# Side-chain preferences of a minibinder against YciE

The site considered here on YciE, a ferritin-like metal-binding protein from Hymenobacter, posed a problem of mixed chemistry. Its helices placed leucine, methionine, isoleucine and valine beside glutamates and glutamines, so a binder had to cover nonpolar surface while accommodating the polar groups around it.

Target sequence: MNQLNSMQDLLMHDVQMMHSAETQALEGMTAMIQSASDPKLKAAFEKHGVETQQQIARLEQIMTMMDIKPTREANSAVKGLISDTEKLLRKDSSPEILDAMLIAAAQKIEHYEIACYGTAVRMTEDLGLTQAAELLRQTLEEEKKTDKLLTDLAEARVNTKAEQKL

Starting 74-residue minibinder: NEEVKRLSIGILFRIAPRFEGAYEFLEENRGELEAALDSPEAYEAFMEKVRARTGPDFTAYVEFIFRLHEIALQ

Here is the predicted structure of the unmutated complex.
């Protein structure tokens, strides 16, 4: 599609870009899980990997409803975030610094997705696409919970370091 | 568990086009892929074929998706 002439055209494009983003995020999770040292962080990434598979399936359900197919076009935003993470993973760092980097990288991706799903929920509601809106809301809620979990893990690490320094 | 199995297979077919020859490999070996999700012995046999017929990057993704499959069944 080379023209965006309607809100439906924009939604179709955004759903394809969200699908590309989720696929890239799932692909990048392997390196993040292997690199993480904190078992709770590894488990959070693995749990989110399972959720991400379900999120891709929900987007494909929406694509079927809209009669569109997945795109081969890479999502530029998520590609850039993953690239930045890979550069950091090549540096020498302590396990604690590496885990902090991974939490931050994951949260950047989650916040991008929260913005995308929040916009898409609004667009589907405005277009009267009730079933699509329900699927997108389920994913939006999952992304917010993952972001909260990552924040909690980051705060627990800060508190642990403060106790160790006393 | 057919739902979790369907998701795992679907994801592998979705990512395979990014790896040379991987999509065609999965198509040709779909029955063995399905059996590998149900049995450790079938998994080991399937993974031997993956290593022999595809590259190390795709092999790592297959192992990753099988790991997520196991977690989803817990």
């Amino acid at each position: 599609m080379n023209q965006l002439n309607s809100m439906q055209d924009l939604l179709m494009h955004d759903v394809q870009m969200m699908h590309s983003a989720e696929t890239q995020a799932l692909e990048g999770m392997t390196a993040m899980i292997q690199s993480a040292s904190d078992p709770k962080l590894k488990a959070a990434f693995e749990k989110h990997g399972v959720e991400t598979q379900q999120q891709i399936a929900r987007l494909e359900q929406i694509m079927t409803m809209m009669d569109i197919k997945p795109t081969r076009e890479a999502n530029s935003a998520v590609k850039g975030l993953i690239s930045d993470t890979e550069k950091l993973l090549r540096k020498d760092s302590s396990p604690e610094i590496l885990d902090a980097m991974l939490i931050a990288a994951a949260q950047k991706i989650e916040h991008y997705e929260i913005a995308c799903y929040g916009t898409a929920v609004r667009m589907t509601e405005d277009l009267g696409l009730t079933q699509a809106a329900e699927l997108l809301r389920q994913t939006l809620e999952e992304e917010k919970k993952t972001d909260k979990l990552l924040t909690d893990l980051a705060e627990a690490r800060v508190n642990t370091k403060a106790e160790q320094k006393l | 568990n057919e739902e979790v199995k369907r998701l795992s297979i679907g994801i592998l077919f979705r990512i395979a086009p990014r790896f040379e020859g991987a999509y065609e490999f999965l198509e040709e070996n779909r029955g063995e892929l399905e059996a590998a999700l149900d049995s450790p012995e079938a998994y080991e046999a399937f993974m031997e074929k993956v290593r022999a017929r595809t590259g190390p990057d795709f092999t790592a993704y297959v192992e990753f998706i099988f790991r997520l499959h196991e977690i989803a069944l817990q």

All structures and outcomes were computed, and statements about binding describe the quality of a predicted interface, with no experiment behind them. The binder faced the site with helices 1 and 4. Each round made substitutions in the parent, meaning the best design up to that point, and compared the variant with it.

Round 1. L7I and I71S were made together. Leu7 on helix 1 grazed target Gln53, Gln54 and Ala57, while Ile71 on helix 4 rested on target Glu46 and Val50. The pair was predicted to weaken binding greatly and was dropped. No reliable bound pose emerged. Loss of nonpolar cover over Val50 was a plausible cause, but neither substitution was tested alone.

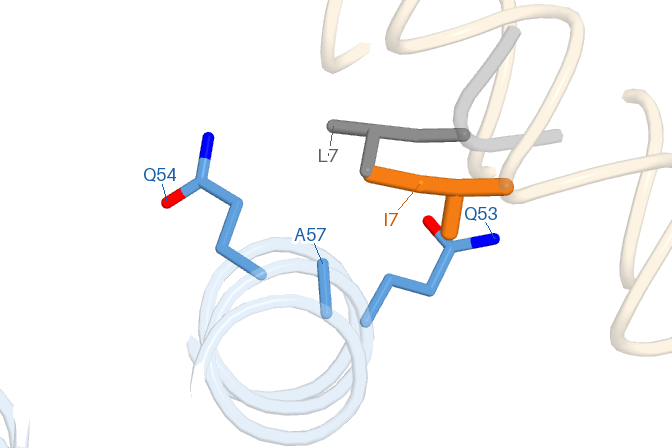
L7I beside target Gln53, Gln54 and Ala57, with the old side chain in gray, the new one in orange and target residues in blue. In every panel, a dashed line is a polar contact in that particular model; the description keeps to bonds found in a majority of the models.

Round 2. F64S replaced a helix 4 ring that lay against target Leu26, Met29, Thr30 and Ile33. The variant was expected to be a weaker binder, and the parent stood. It could not be placed on the target with confidence, probably because a small, polar serine could not fill this largely hydrophobic patch.

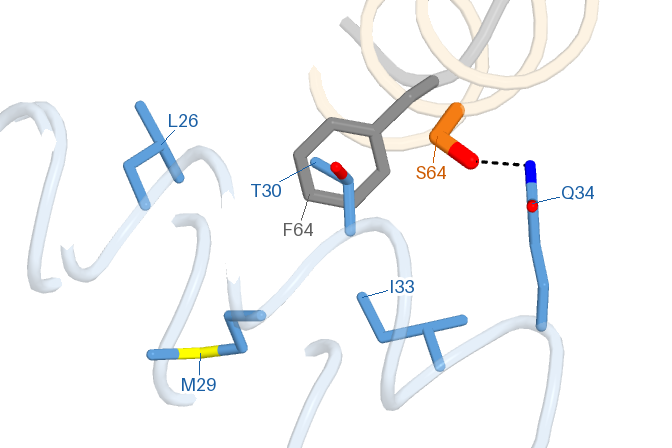
F64S with target Leu26, Met29, Thr30 and Ile33.

Round 3. I15T and F19Y altered helix 1 and the following loop. Ile15 lightly touched target Thr23 and Glu27, and Phe19 had no stable contact. The pair was predicted to strengthen binding, and both were carried forward. Thr15 settled against Thr23 and Glu27, while Tyr19 just reached Glu27. Hydroxyl groups may have suited this polar edge, although their separate contributions were unknown.

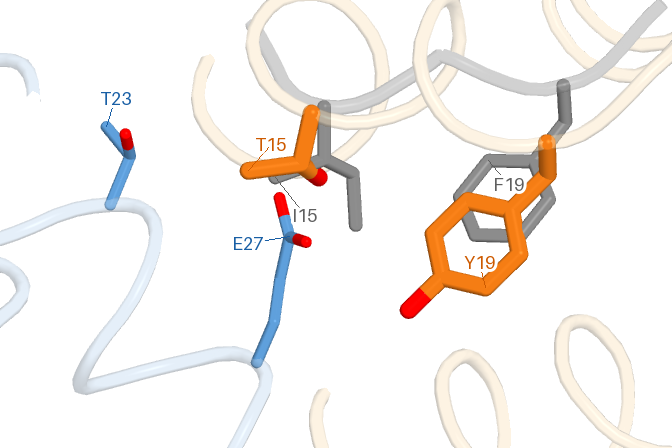
I15T and F19Y near target Thr23 and Glu27.

Round 4. L68V shortened a helix 4 side chain that met target Glu46, Gly49 and Val50. It was predicted to be deleterious and was not kept. Valine retained Gly49 and Val50 but lost Glu46, suggesting that leucine's reach mattered.

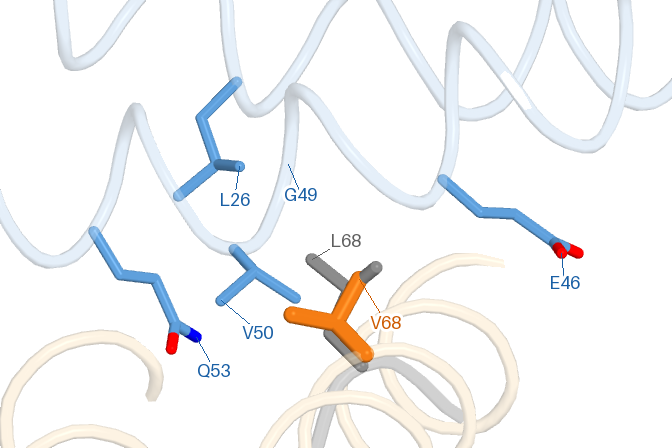
L68V among target Glu46, Gly49, Val50 and Gln53.

Round 5. A72Y put a ring on helix 4 where alanine had skimmed target Val50. The variant was expected to be a much weaker binder, so Ala72 stayed. No dependable pose was obtained, possibly because tyrosine was too bulky for the space between the helices.

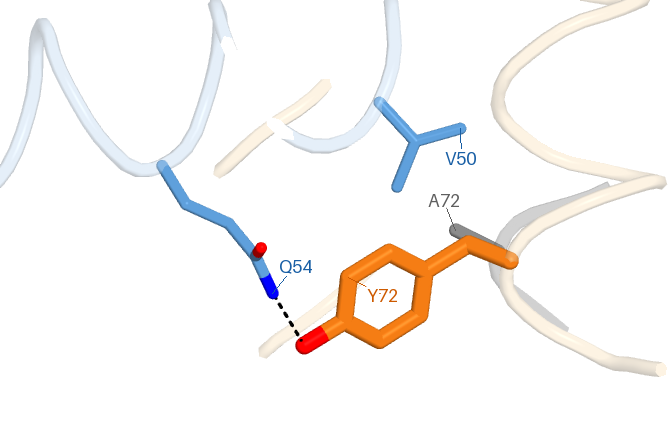
A72Y beside target Val50 and Gln54.

Round 6. R18V replaced a helix 1 arginine that contacted target Gln24 and formed a salt bridge with target Glu27. It was predicted to weaken binding sharply and was discarded. The binder's placement became uncertain, consistent with valine lacking both the length and the charge to pair with Glu27.

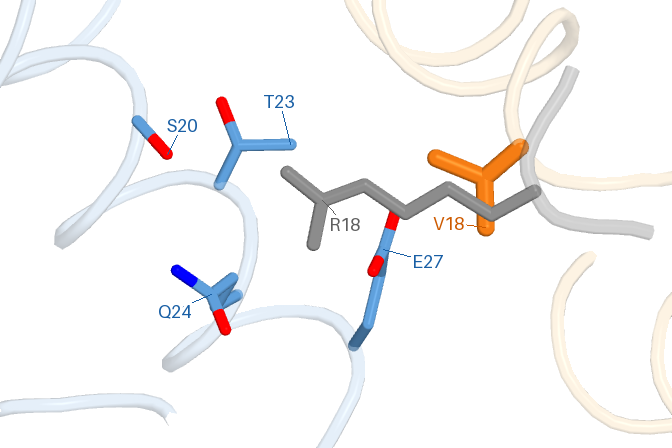
R18V with target Thr23, Gln24 and Glu27.

Round 7. R14I and R67E exchanged two arginines. Arg14 on helix 1 lay against target His19 and Pro70 and paired with Glu60, while Arg67 on helix 4 paired with target Glu46. The combination was predicted to be strongly deleterious and was dropped. No convincing complex resulted. Removing both salt bridges and putting a negative charge near Glu46 were likely causes, but could not be separated.

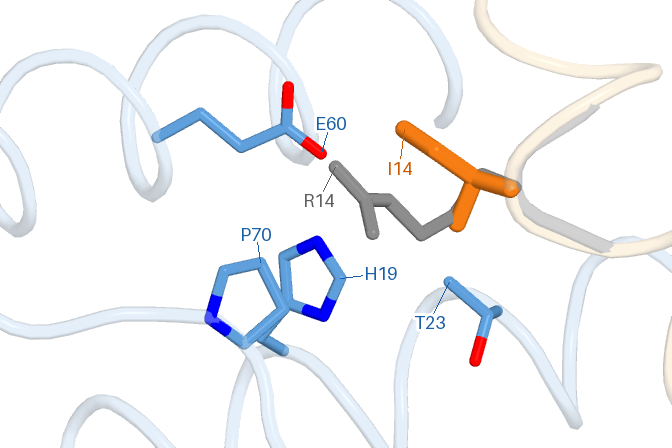
R14I, with the variant laid onto the parent's pose, near target His19, Thr23, Glu60 and Pro70.

Round 8. D57K reversed the charge of a helix 4 residue with no persistent target contact. It was predicted to be beneficial and entered the parent. Lys57 made no steady contact either, although binder Leu7 and Leu68 gained packing against target Gln53. The contacts offered no direct explanation, but a more positive binder may have complemented the site's glutamates.

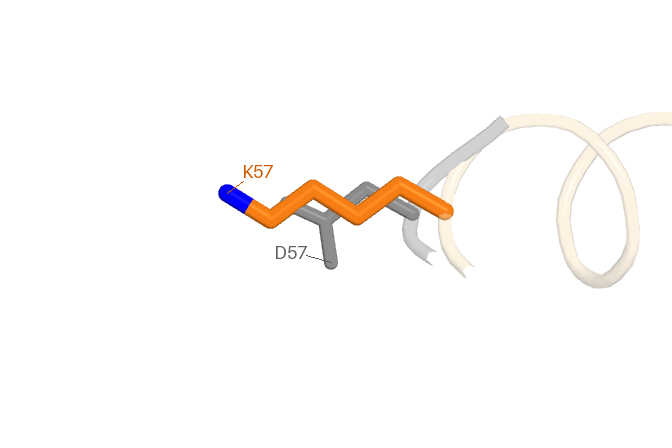
D57K, with no target residue close enough to be drawn.

Round 9. T15M was combined with F64L. Thr15 rested on target Glu27, and Phe64 covered target Leu26, Met29, Thr30 and Ile33. Binding was predicted to weaken greatly, and neither was retained. Met15 touched target Thr23 and Glu27, but Leu64 kept only Leu26, and binder Ile11 lost target Gln53. The uncovered hydrophobic patch echoed round 2, though a cost from methionine could not be excluded.

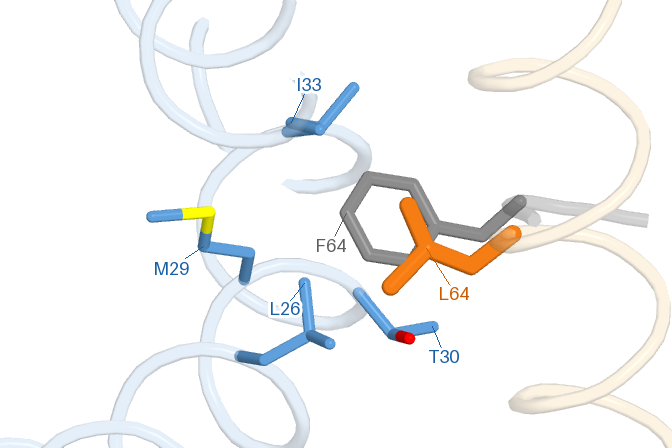
F64L against target Leu26, Met29, Thr30 and Ile33.

Round 10. Y61F removed the hydroxyl from a helix 4 ring lying on target Glu27. It was predicted to be neutral, and the parent kept tyrosine. Phe61 still met Glu27 and also reached target Leu26, so the hydroxyl appeared to contribute little.

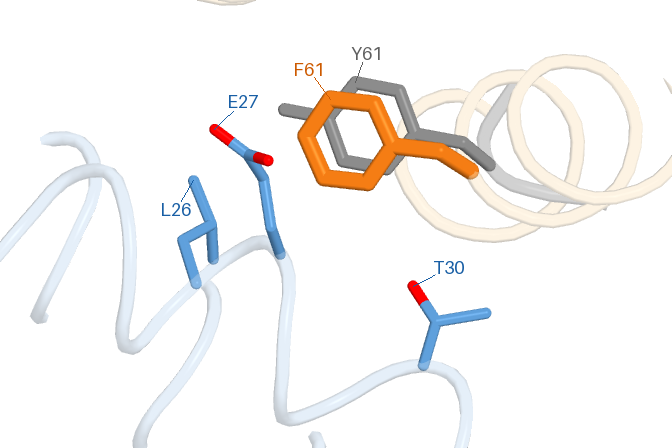
Y61F near target Leu26, Glu27 and Thr30.

Round 11. A60Q and F64Y added polar groups to helix 4. Ala60 grazed target Thr30 and Gln34, beside the patch occupied by binder Phe64. The variant was expected to be a far weaker binder and was set aside. Gln60 met Thr30 and hydrogen-bonded to Gln34, while Tyr64 bonded to the backbone of target Leu26 but lost target Met29. Binder Arg67 and Leu68 also lost packing against target Glu46 and Gln53, respectively. The new hydrogen bonds may have come at the expense of the helix's overall fit.

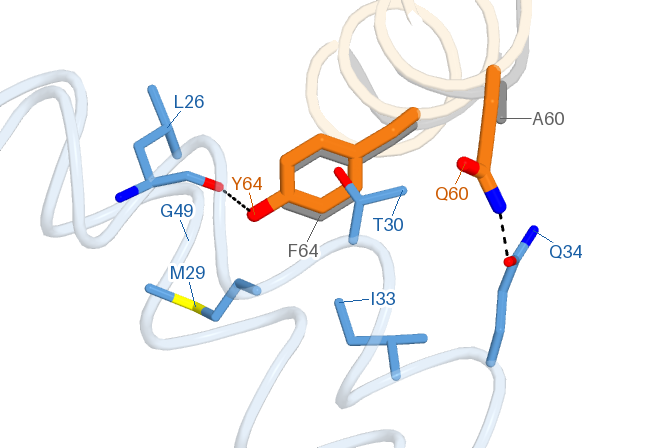
F64Y and A60Q with target Leu26, Met29, Thr30, Ile33 and Gln34.

Round 12. L7Y was paired with I65H. Leu7 lay against target Gln53, and Ile65 on helix 4 brushed target Leu26 and Gln53. The pair was predicted to be highly deleterious, leaving the parent unchanged. His65 hydrogen-bonded to Gln53, whereas Tyr7 only skimmed target Gln53 and Gln54. Either ring may have fitted poorly in a space that had held an aliphatic side chain.

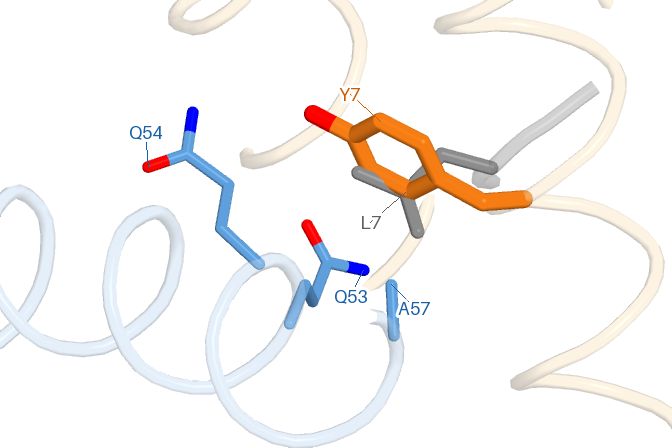
L7Y beside target Gln53, Gln54 and Ala57.

Round 13. I11S replaced a helix 1 isoleucine that sat on target Gln53 and Ile56. The variant was expected to be a stronger binder and became the parent. Ser11 hydrogen-bonded to Gln53, and binder Arg14 gained packing against target Thr23 and Ile56. Serine probably gave the glutamine a polar partner while making room for the arginine.

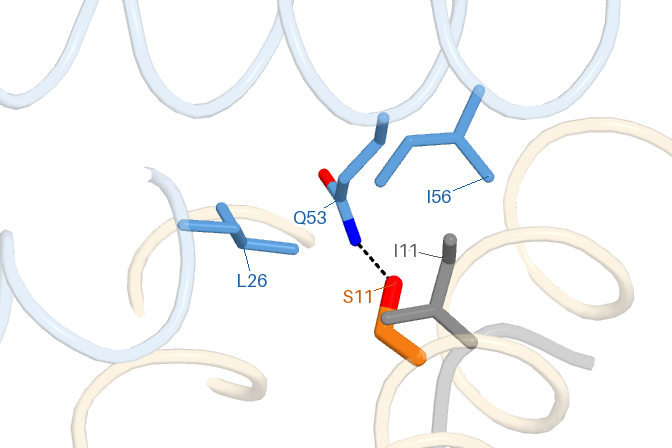
I11S with target Leu26, Gln53 and Ile56.

Round 14. I65A trimmed a side chain in only marginal contact with target Leu26 and Gln53. It was predicted to weaken binding severely and was rejected. Ala65 had no stable target contact, while binder Ser11 gained packing against Gln53. These small changes did not explain so large an effect; isoleucine may have supported the binder's own helix packing.

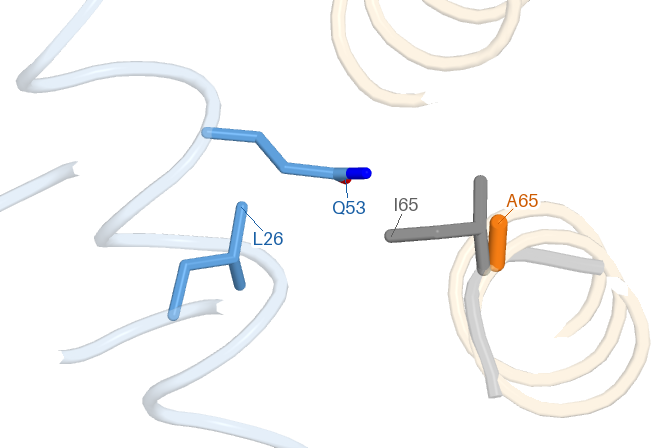
I65A near target Leu26 and Gln53.

Round 15. F64Y was combined with L68Q. Phe64 covered target Leu26, Met29, Thr30 and Ile33, and Leu68 spanned target Glu46, Gly49, Val50 and Gln53. The pair was predicted to be strongly deleterious and was not kept. Both new residues hydrogen-bonded to the target backbone, Tyr64 at Phe45 and Gln68 at Glu46 and Val50. However, Tyr64 lost Leu26 and Thr30, and Gln68 lost Gln53. The bonds probably did not repay the lost packing and the cost of burying polar groups.

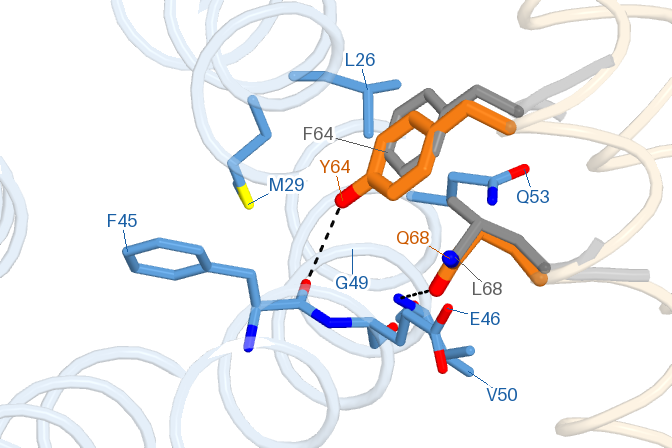
F64Y and L68Q among target Leu26, Met29, Phe45, Glu46 and Val50.

Round 16. R14W and Y61W introduced two tryptophans. Arg14 lay on target Thr23 and Ile56 and paired with Glu60, while Tyr61 rested on target Glu27. A much weaker binder was predicted, so the parent stood. Trp14 hydrogen-bonded to Glu60 in place of the salt bridge, and Trp61 met target Leu26 and Glu27. Binder Thr15 and Tyr19 both lost hold of Glu27, suggesting that the added bulk disturbed that polar cluster.

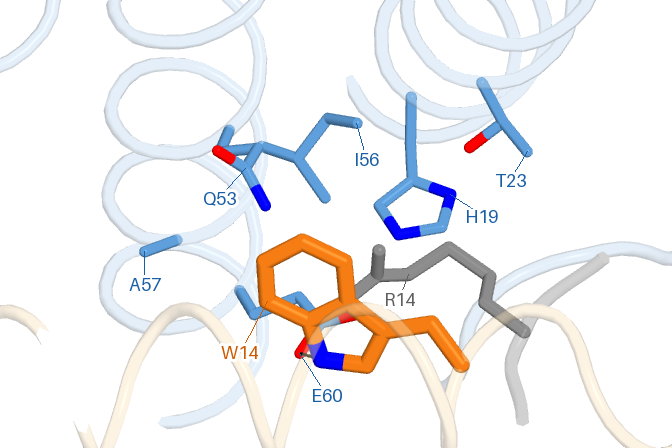
R14W with target His19, Thr23, Ile56 and Glu60.

Round 17. R14T and A72I changed the same arginine and the alanine that grazed target Val50. The pair was predicted to weaken binding and was not adopted. Thr14 kept target Thr23 and hydrogen-bonded to target Glu60, while Ile72 settled on Val50 and binder Ile71 lost it. Binder Leu7 and Tyr61 gained target Gln54 and Leu26, respectively. The lost charge pair, crowding near Val50, or both may have outweighed those gains.

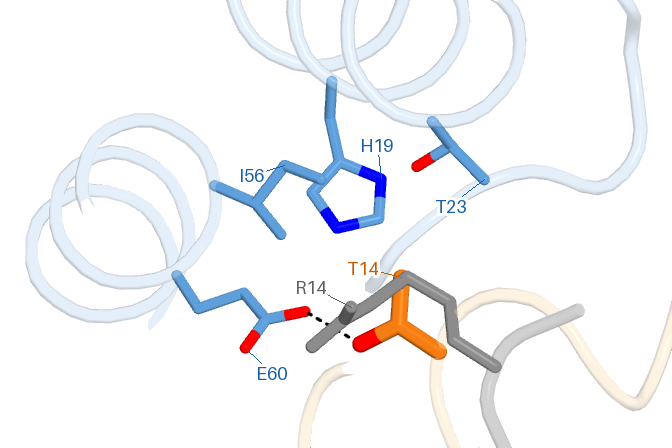
R14T near target His19, Thr23, Ile56 and Glu60.

The best design came from round 13 and carried I11S, I15T, F19Y and D57K. Its interface was modelled with confidence, and it was expected to be a far stronger binder than the start.

Final sequence: NEEVKRLSIGSLFRTAPRYEGAYEFLEENRGELEAALDSPEAYEAFMEKVRARTGPKFTAYVEFIFRLHEIALQ

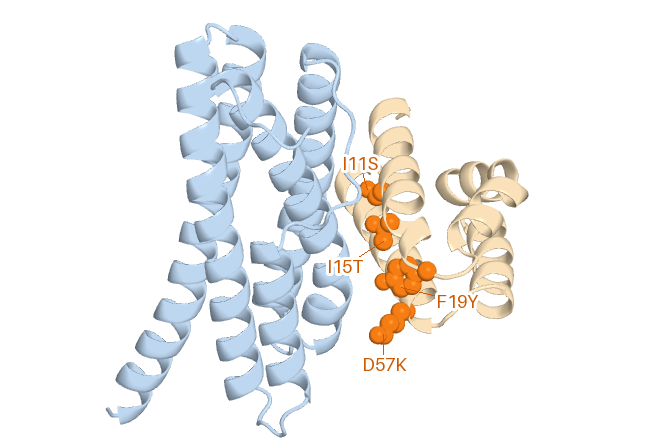
The final complex, with the target in pale blue, the binder in pale orange and side chains that differ from the start as orange spheres.

Overall, the predictions favored a hydrophobic center on binder helix 4, with Phe64 over target Leu26, Met29, Thr30 and Ile33, and Leu68 and Ile71 around target Val50. Around it, they favored binder Arg14, Arg18 and Arg67 paired with target Glu60, Glu27 and Glu46, respectively. Hydroxyl side chains suited the polar margins, with binder Ser11 at target Gln53 and binder Thr15 and Tyr19 at target Glu27. Binder position 61 accepted tyrosine or phenylalanine, while Lys57, Ile65 and a small residue at 72 were preferred despite little or no target contact. The predictions disfavored variants that removed the arginines, shrank the central side chains or put polar groups among them, even where new hydrogen bonds formed, although several of these preferences rested on paired substitutions.